The target is the O-methyltransferase YrrM, possibly a single domain of it.

Target sequence: MIFNKADKVLREIEKAAEAQNKPGNVALPIIGREKGTVLENIIKEAKPDAVLEIGTLVGYSAILMAKNMKKGKIVTIEFNSRNFEAAKLNIERAGFRDKIEVMNGDALKIVPNLEDEFDMVFIDAEKKDYFKYLKAAEPKTTKNATVVADNAKRFANDMKDFLDYVRNSGNYRSELRDFGADGVEVSRRIR

Starting antibody Fv, numbered sequentially along each chain: VH: EVKLEESGGGLVQPGGSLKLSCAASGFTSGYYGISWVRQTPDKRLELVAATNDEKDEKYYPDSVKGRFTISRDRAKNTLYLQMSSLKSEDTAMYYCTRWEYSHRQQSAYWGQGTLVTVSA VL: DIVMTQSQKFMSTSVGDRVTVTCKASQNVLQFVAWYQQKPGQSPKGLIYSASYRYSGVPDRFIGSGSGTDFTLTISNVQSGDLAEYFCQQQFSLPNTFGAGTKLELK

Predicted complex (target, then binder):
């Protein structure tokens, strides 16, 4: 039974972020408990078998998703090597070493070379690059794949090209899950 | 082209007030914190106000609490420091600082500073 | 408040030398120490964050190290433009306190 390990690691990361995310300190911008519930519900609805995450940070979202998947795997990509090493440790402590593969590097260079196909893509990295991330990932997605974009309300202006595309191109059926201070864009591939 | 530019410093008598401004330009969106750091004549650096983007939480050290107030105009990308009940020990160069976290890198920026002199 | 101590106020060096600036925290700050460079008449500039990572545009000759309470900034192959004052800052706890600085001077 691994849910106790995963919950413990998630709470440790939450406490570290709370202590670190003070005015003037360097941020550890994890998705957190509130957005985490939204992400858990998306996973339960979509029931993905293969998730690509762009933006691992310290592994919080990857662990949360893995905890809510009965089977399947997650490939997650982190640009910052310090965050990558922390994520590896957190994922191992959570008991998800076999379920989550974490990679260090530029997602725009890594994703085209992945052999896997993904039925879900979670984008939570450089906000102005969301459209580039989607275009790199699109050839690696299945029909009816779900694309999930964090910060779609708070940083909507930075990802305007991405939002215009998923909402208006005809290639996706898209909706914003708005929870006040921010929102998550959920886009299901239809072409 | 990333730039922080302070203004509003000057000579003021003890007990007086000043409002400092910090105009930000060239920044991309992301997670960030902003603060005011002062450098006294002996070159010591001291944080005097801080806020973050995410929760708009504010911090003041005891030396200025109750006398200084940080605020911002997000539409103008401008940070303010309202200073009141000024004392001679508040004489310093006041810097606006901003740290940023992005997926690709972390960055720290300082403005040029604005001088506040509190003297009878 | 966490006290950051830079025990040497001045250090003399020559172009091409290797010099090490030290900073000691009064309590454990993990790796959350930053280093700043301040040239005469200028504002501080960020060099290092999280003890050992250079900010963008900072030359490789600036090397940060340490964790816990003991931290160093090493400057290899000192250039004339490196003659400045160097400050450490802990970013672990509010207030984020600074060291008093170490001025690097030419012999």
């Amino acid at each position: 039974m691994i849910f106790n390990k995963a919950d413990k690691v998630l709470r440790e990361i939450e406490k570290a972020a709370e202590a670190q995310n003070k005015p003037g300190n360097v941020a550890l911008p994890i998705i957190g408990r509130e957005k985490g519930t939204v992400l858990e519900n998306i996973i339960k609805e979509a029931k993905p078998d293969a998730v690509l995450e762009i933006g691992t940070l310290v592994g919080y979202s990857a662990i949360l998703m893995a905890k809510n998947m009965k089977k399947g795997k997650i490939v997650t990509i982190e640009f910052n090597s310090r965050n990558f090493e922390a994520a590896k440790l957190n994922i191992e402590r959570a008991g998800f070493r076999d379920k989550i593969e974490v990679m260090n590097g530029d997602a725009l260079k890594i994703v085209p070379n992945l052999e896997d196909e993904f039925d879900m893509v979670f984008i939570d990295a450089e906000k102005k690059d969301y459209f580039k991330y989607l275009k790199a990932a699109e050839p690696k997605t299945t029909k009816n794949a779900t694309v999930v974009a964090d910060n779609a309300k708070r940083f909507a202006n930075d990802m305007k090209d991405f939002l215009d595309y998923v909402r208006n191109s005809g290639n996706y059926r898209s909706e914003l899950r708005d929870f006040g201070a921010d929102g998550v864009e959920v886009s299901r591939r239809i072409r | 082209e990333v730039k922080l530019e302070e203004s509003g410093g000057g000579l003021v008598q003890p007990g007086g007030s000043l409002k400092l401004s910090c105009a930000a330009s060239g920044f991309t969106s992301g997670y960030y914190g902003i603060s005011w750091v002062r450098q006294t004549p002996d070159k010591r650096l001291e944080l005097v106000a801080a806020t973050n983007d995410e929760k708009d939480e504010k911090y003041y050290p005891d030396s200025v609490k109750g006398r200084f107030t940080i605020s911002r105009d997000r539409a103008k990308n401008t940070l303010y420091l309202q200073m009141s009940s000024l004392k001679s020990e508040d004489t310093a160069m006041y810097y606006c600082t901003r740290w940023e976290y992005s997926h690709r890198q972390q960055s720290a920026y300082w403005g040029q500073g604005t001088l506040v002199t509190v003297s009878a | 408040d966490i006290v950051m101590t830079q025990s040497q106020k001045f250090m003399s060096t020559s172009v091409g030398d290797r010099v090490t600036v030290t900073c000691k925290a009064s309590q454990n700050v993990l790796q959350f120490v930053a280093w700043y460079q301040q040239k005469p008449g200028q504002s501080p500039k960020g060099l290092i964050y999280s003890a050992s990572y250079r900010y963008s545009g900072v030359p490789d000759r600036f090397i940060g190290s340490g964790s816990g309470t003991d931290f160093t900034l090493t400057i290899s192959n000192v250039q004339s433009g490196d003659l400045a004052e160097y400050f450490c800052q802990q970013q672990f706890s509010l207030p984020n306190t600074f060291g008093a600085g170490t001025k690097l001077e030419l012999k």

All structures and rankings here come from computation, and none reflects a measured affinity.

What does VL Phe32Tyr + VL Asn96Leu do to the starting design?

Prediction: The mutant ranks about the same, so the start remains the baseline. In CDR-L1, tyrosine keeps the packing against target Gln20 and adds a hydrogen bond to it. In CDR-L3, leucine cannot replace asparagine's hydrogen bond to target Asn25, and VH Ser29 also loses its bond to target Asp158. Gains and losses may cancel.

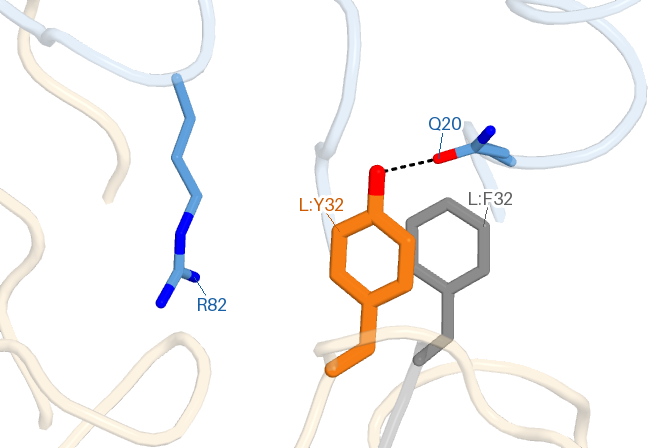
VL Phe32Tyr near target Gln20 and Arg82, with the old side chain gray, the new one orange and the target blue. In every panel, a dashed line is a polar contact in that particular model; only those that persist from model to model count as bonds in the text.

How does VH Asn52Arg fare in CDR-H2?

Prediction: It ranks better and becomes the baseline. Asparagine only grazes the target loop from Asn21 to Pro23. Arginine packs along it, reaches target Val26 and hydrogen-bonds to the backbone of target Asn21. New bonds to target Arg154 and Lys22 appear elsewhere, though the one to Asp158 goes. The longer side chain probably helps by spanning a gap.

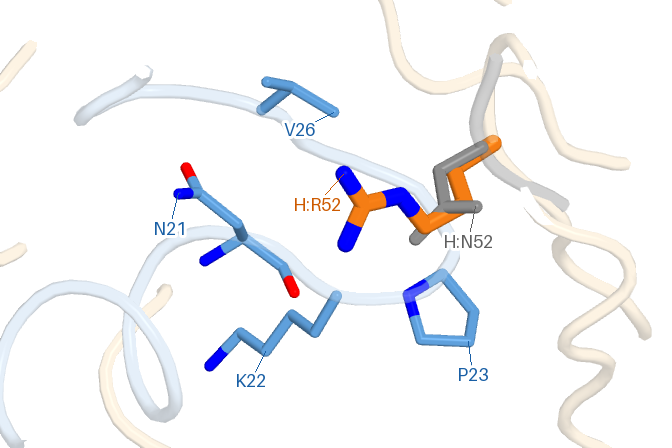
VH Asn52Arg with target Asn21, Lys22, Pro23 and Val26.

What about VH Tyr31Val + VH Arg104Ser?

Prediction: This pair ranks worse and is dropped. In CDR-H1, valine still touches target Val26 and Pro29, but lacks tyrosine's packing on Arg154 and Phe155 and its hydrogen bond to Asn151. In CDR-H3, serine trades arginine's salt bridges with target Asp106 and Asp129 for hydrogen bonds to Glu78 and Asn80. This mutant alone cannot separate the two effects.

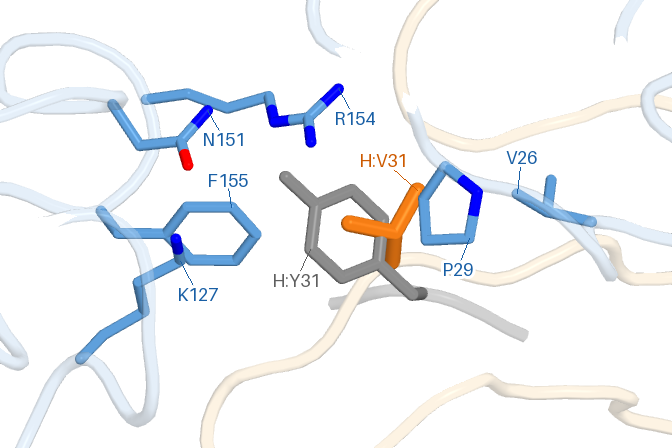
VH Tyr31Val among target Val26, Pro29, Asn151, Arg154 and Phe155.

Where does VH Tyr101Ser, in CDR-H3, place the design?

Prediction: It ranks far lower, and the baseline stands. Tyrosine rests against target Pro29 and Leu57, while the serine mutant has no reliable pose to inspect. A small polar side chain presumably cannot cover this hydrophobic patch.

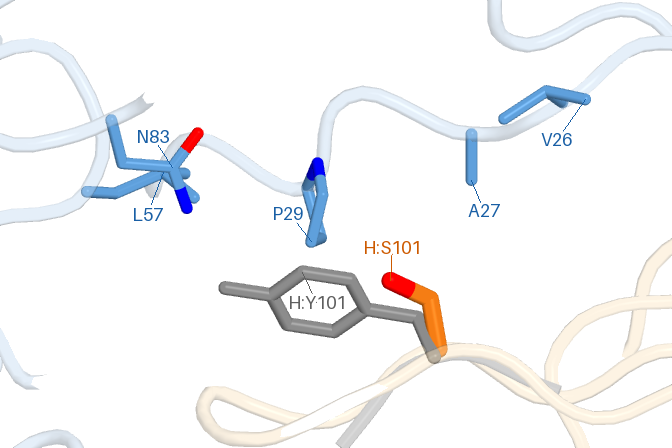
VH Tyr101Ser near target Ala27, Pro29 and Leu57.

What follows from VH Thr51Val + VL Phe32Thr?

Prediction: The mutant ranks worse, and neither mutation is kept. In CDR-H2, the main-chain hydrogen bond from VH Thr51 to target Gly24 disappears. Valine has the same backbone groups, so a shift in the loop is a plausible cause. In CDR-L1, threonine fails to keep the ring's contact with target Gln20. Either loss could matter.

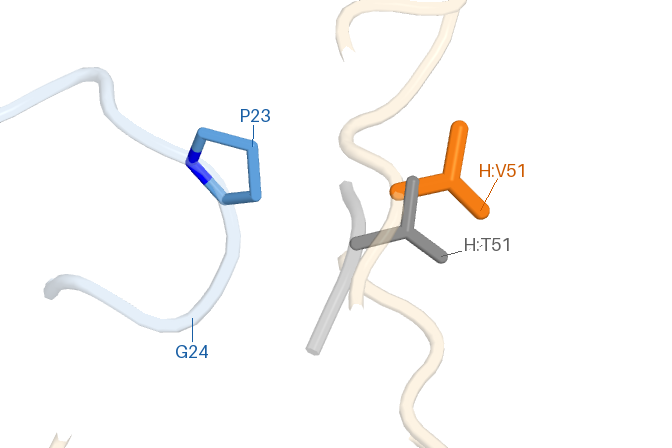
VH Thr51Val beside target Pro23 and Gly24.

What does VH Tyr31Val do by itself?

Prediction: Alone, it ranks far worse and is discarded. Valine again loses target Asn151, Arg154 and Phe155, and neighboring VH Gly30 loses its backbone bond to Arg154. The site appears to need tyrosine's reach and hydroxyl. Since the earlier pair fell less, VH Arg104Ser may have softened that loss.

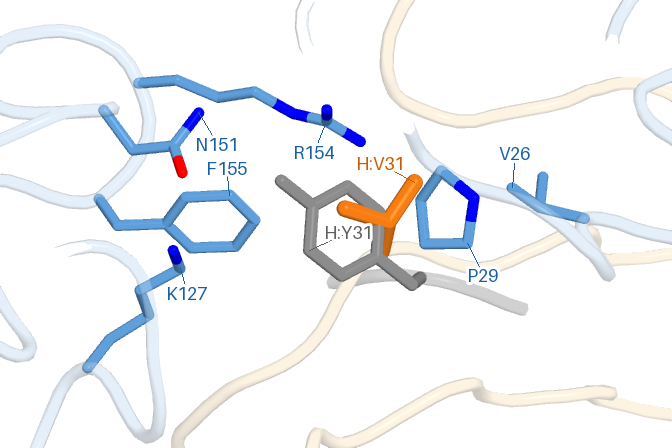
VH Tyr31Val with target Val26, Pro29, Asn151, Arg154 and Phe155.

How does VH Tyr101Phe + VL Ser50Gln compare with the baseline?

Prediction: It ranks higher, and both mutations carry forward. Phenylalanine keeps the CDR-H3 contacts with target Pro29 and Leu57 and adds Ala27. Set beside the serine result, this suggests that the ring matters and the hydroxyl is dispensable. In CDR-L2, serine merely brushes target Arg82, whereas glutamine bonds to it through its own backbone. VH Ser102 also gains a hydrogen bond to target Glu126. The credit cannot be divided.

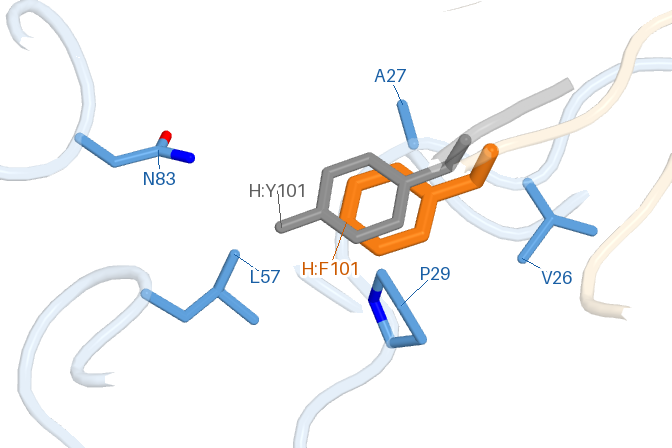
VH Tyr101Phe near target Ala27, Pro29 and Leu57.

What happens with VH Tyr31Asn + VL Leu94Asn?

Prediction: The ranking is far worse, leaving the baseline in place. No dependable pose emerges. The mutations remove the CDR-H1 ring lying against target Pro29, Arg154 and Phe155, and the CDR-L3 leucine touching target Lys22. Given the valine result, losing VH Tyr31 is the likelier cause, though VL Asn94 may contribute.

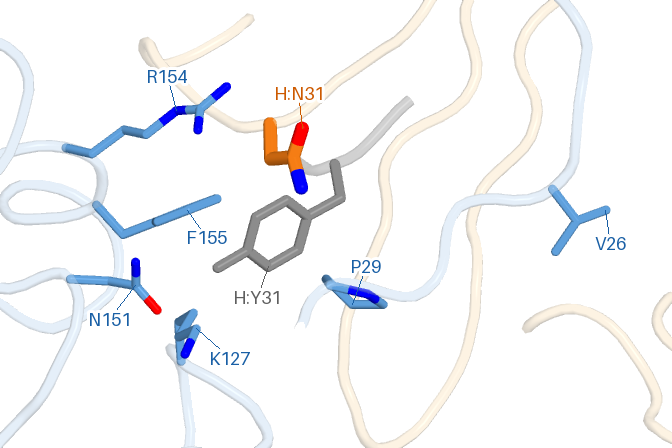
VH Tyr31Asn near target Pro29, Asn151, Arg154 and Phe155.

And VH Ser107Tyr + VL Asn96Phe?

Prediction: This mutant ranks better and takes over as the baseline. VH position 107, in CDR-H3, has no lasting target contact before or after. VL Asn96 has none in the outgoing baseline either, but phenylalanine packs against target Gly24 and Asn25. A flat ring can lie close to a glycine backbone, which may explain the gain, although an indirect effect of VH Tyr107 remains possible.

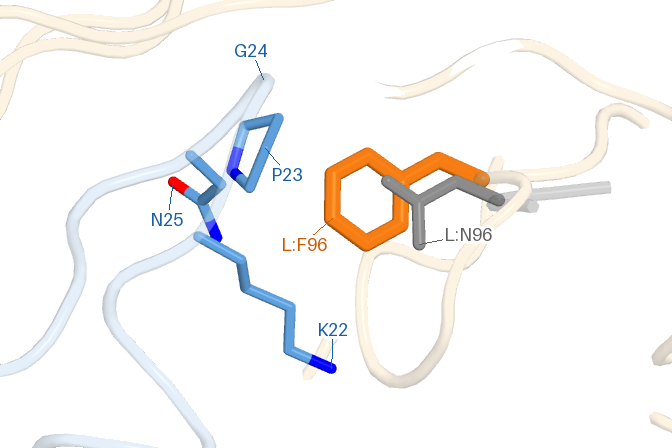
VL Asn96Phe beside target Lys22, Pro23, Gly24 and Asn25.

What is the effect of VH Trp99Thr + VL Leu94Gln?

Prediction: The pair ranks higher, so both join the baseline. In CDR-H3, tryptophan's packing on target Asn25 gives way to a faint threonine contact. In CDR-L3, glutamine keeps leucine's contact with target Lys22 and replaces packing on Pro23 with a hydrogen bond to its backbone. That bond may help, as might less bulk near the loop, but neither mutation is tested alone.

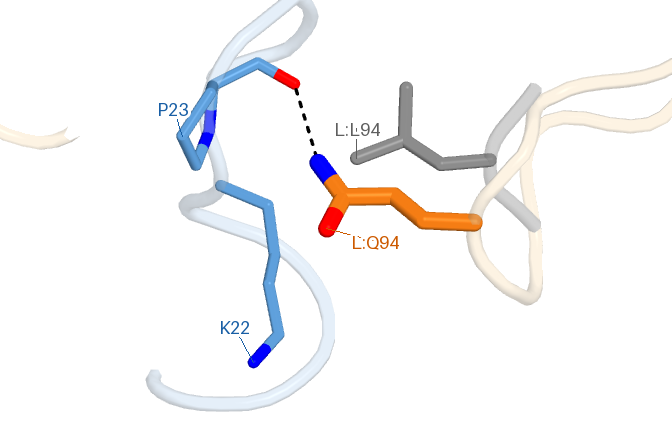
VL Leu94Gln with target Lys22 and Pro23.

How does the CDR-H3 pair VH Thr99Asn + VH Ser102Gly rank?

Prediction: It comes out roughly level, and the baseline is retained. Asparagine gains a hydrogen bond to the backbone of target Gly24, while glycine lacks the hydroxyl that serine offers target Glu126. VH Arg104 also loses its salt bridge to target Asp129. This looks like an even trade.

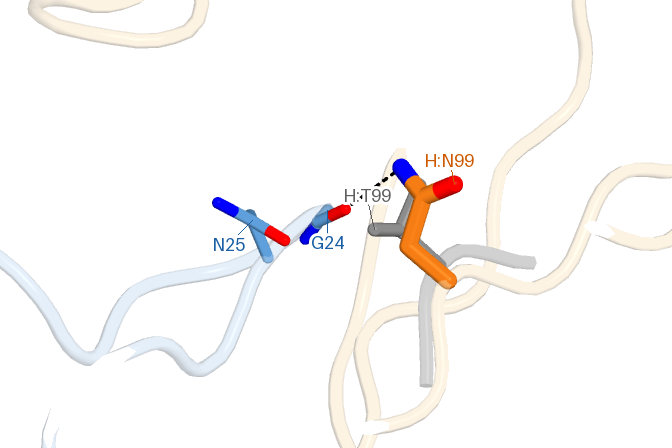
VH Thr99Asn beside target Gly24 and Asn25.

What comes of VH Tyr32Ile + VL Ser52Pro?

Prediction: The mutant ranks far lower and is set aside. In CDR-L2, proline loses serine's hydrogen bond to target Arg82 and constrains the backbone. VH Tyr32 has only a glancing contact with target Val26, yet with isoleucine there, its CDR-H1 neighbors VH Thr28, Ser29 and Gly30 lose their bonds to target Asp158 and Arg154. New contacts form at target Asn25 and Val26, suggesting a shifted pose that either mutation could cause.

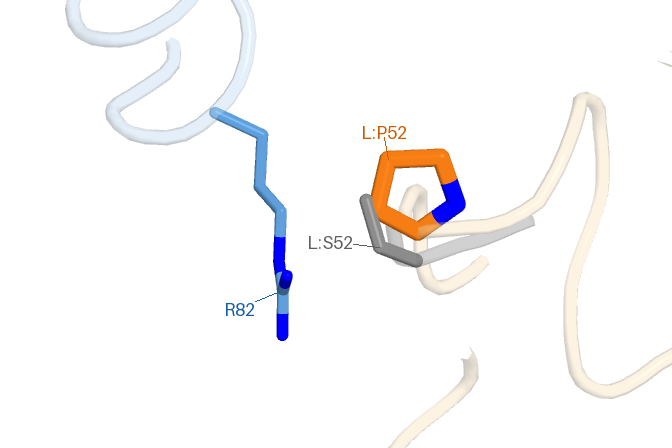
VL Ser52Pro near target Arg82, with the old binder laid onto the new pose.

Where does VH Arg52Asn + VH Ala108Ser land?

Prediction: It ranks worse, so the baseline holds. Back in CDR-H2, asparagine now hydrogen-bonds to the target backbone at Asn21, Lys22, Gly24 and Asn25. However, arginine's packing on Asn21 is gone, and VH Phe101 loses target Leu57. VH position 108, in CDR-H3, makes no stable contact either way. The result agrees with the earlier preference for arginine, but the contacts do not fully explain it.

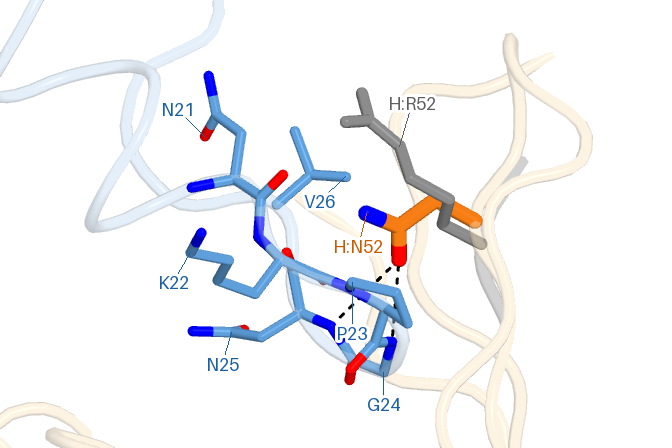
VH Arg52Asn along the target loop from Asn21 to Val26.

What does VH Gly33Phe + VH Ala50Ile bring?

Prediction: It ranks far worse and is not adopted. VH Gly33, in CDR-H1, lies next to target Gly24, Asn25 and Val26, and VH Ala50, in CDR-H2, packs against target Pro23. The mutant yields no trustworthy pose, plausibly because one or both larger side chains crowd this loop.

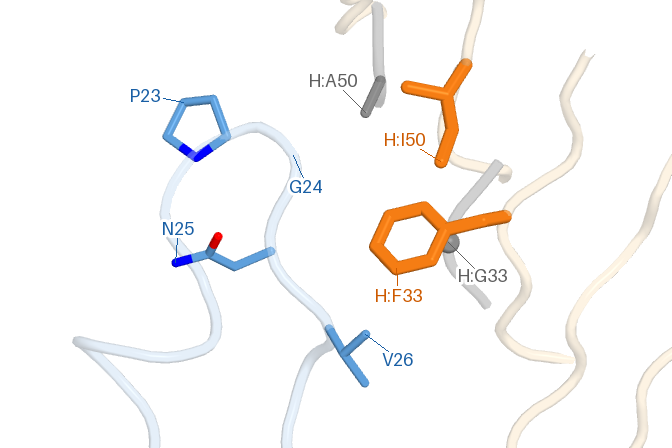
VH Gly33Phe + VH Ala50Ile near target Pro23, Gly24, Asn25 and Val26.

The best design carries VH Asn52Arg + Trp99Thr + Tyr101Phe + Ser107Tyr and VL Ser50Gln + Leu94Gln + Asn96Phe. It ranks far better than the start, with a confidently predicted interface.

Final sequence: VH: EVKLEESGGGLVQPGGSLKLSCAASGFTSGYYGISWVRQTPDKRLELVAATRDEKDEKYYPDSVKGRFTISRDRAKNTLYLQMSSLKSEDTAMYYCTRTEFSHRQQYAYWGQGTLVTVSA VL: DIVMTQSQKFMSTSVGDRVTVTCKASQNVLQFVAWYQQKPGQSPKGLIYQASYRYSGVPDRFIGSGSGTDFTLTISNVQSGDLAEYFCQQQFSQPFTFGAGTKLELK

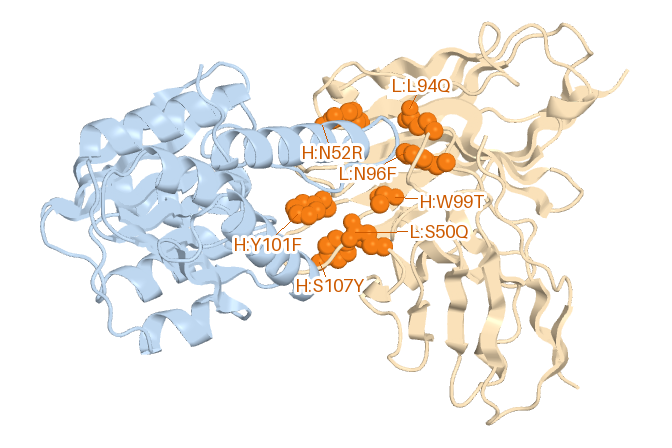
The final complex, with the target pale blue, the binder pale orange and side chains that differ from the start as orange spheres.

For this target, the predictions most clearly favor aromatic rings on either side of the contact with target Pro29. Tyrosine at VH 31 also reaches target Asn151, Arg154 and Phe155, while phenylalanine or tyrosine at VH 101 covers target Leu57.

Along the target loop from Asn21 to Val26, they favor arginine at VH 52 and, on evidence from paired mutations, glutamine at VL 94 and phenylalanine at VL 96. VH 99 accepts a small polar residue. Further out, the best design keeps VL Phe32 against target Gln20, CDR-L2 hydrogen bonds to target Arg82, and salt bridges from VH Asp53 to target Arg154 and from VH Arg104 to target Asp106 and Asp129, though none is shown to be essential.

The predictions argue against shrinking VH 31 or VH 101. They also disfavor enlarging VH 33 and VH 50 together, and the pairs VH Thr51Val + VL Phe32Thr and VH Tyr32Ile + VL Ser52Pro. Extra hydrogen bonds alone do not guarantee a higher rank.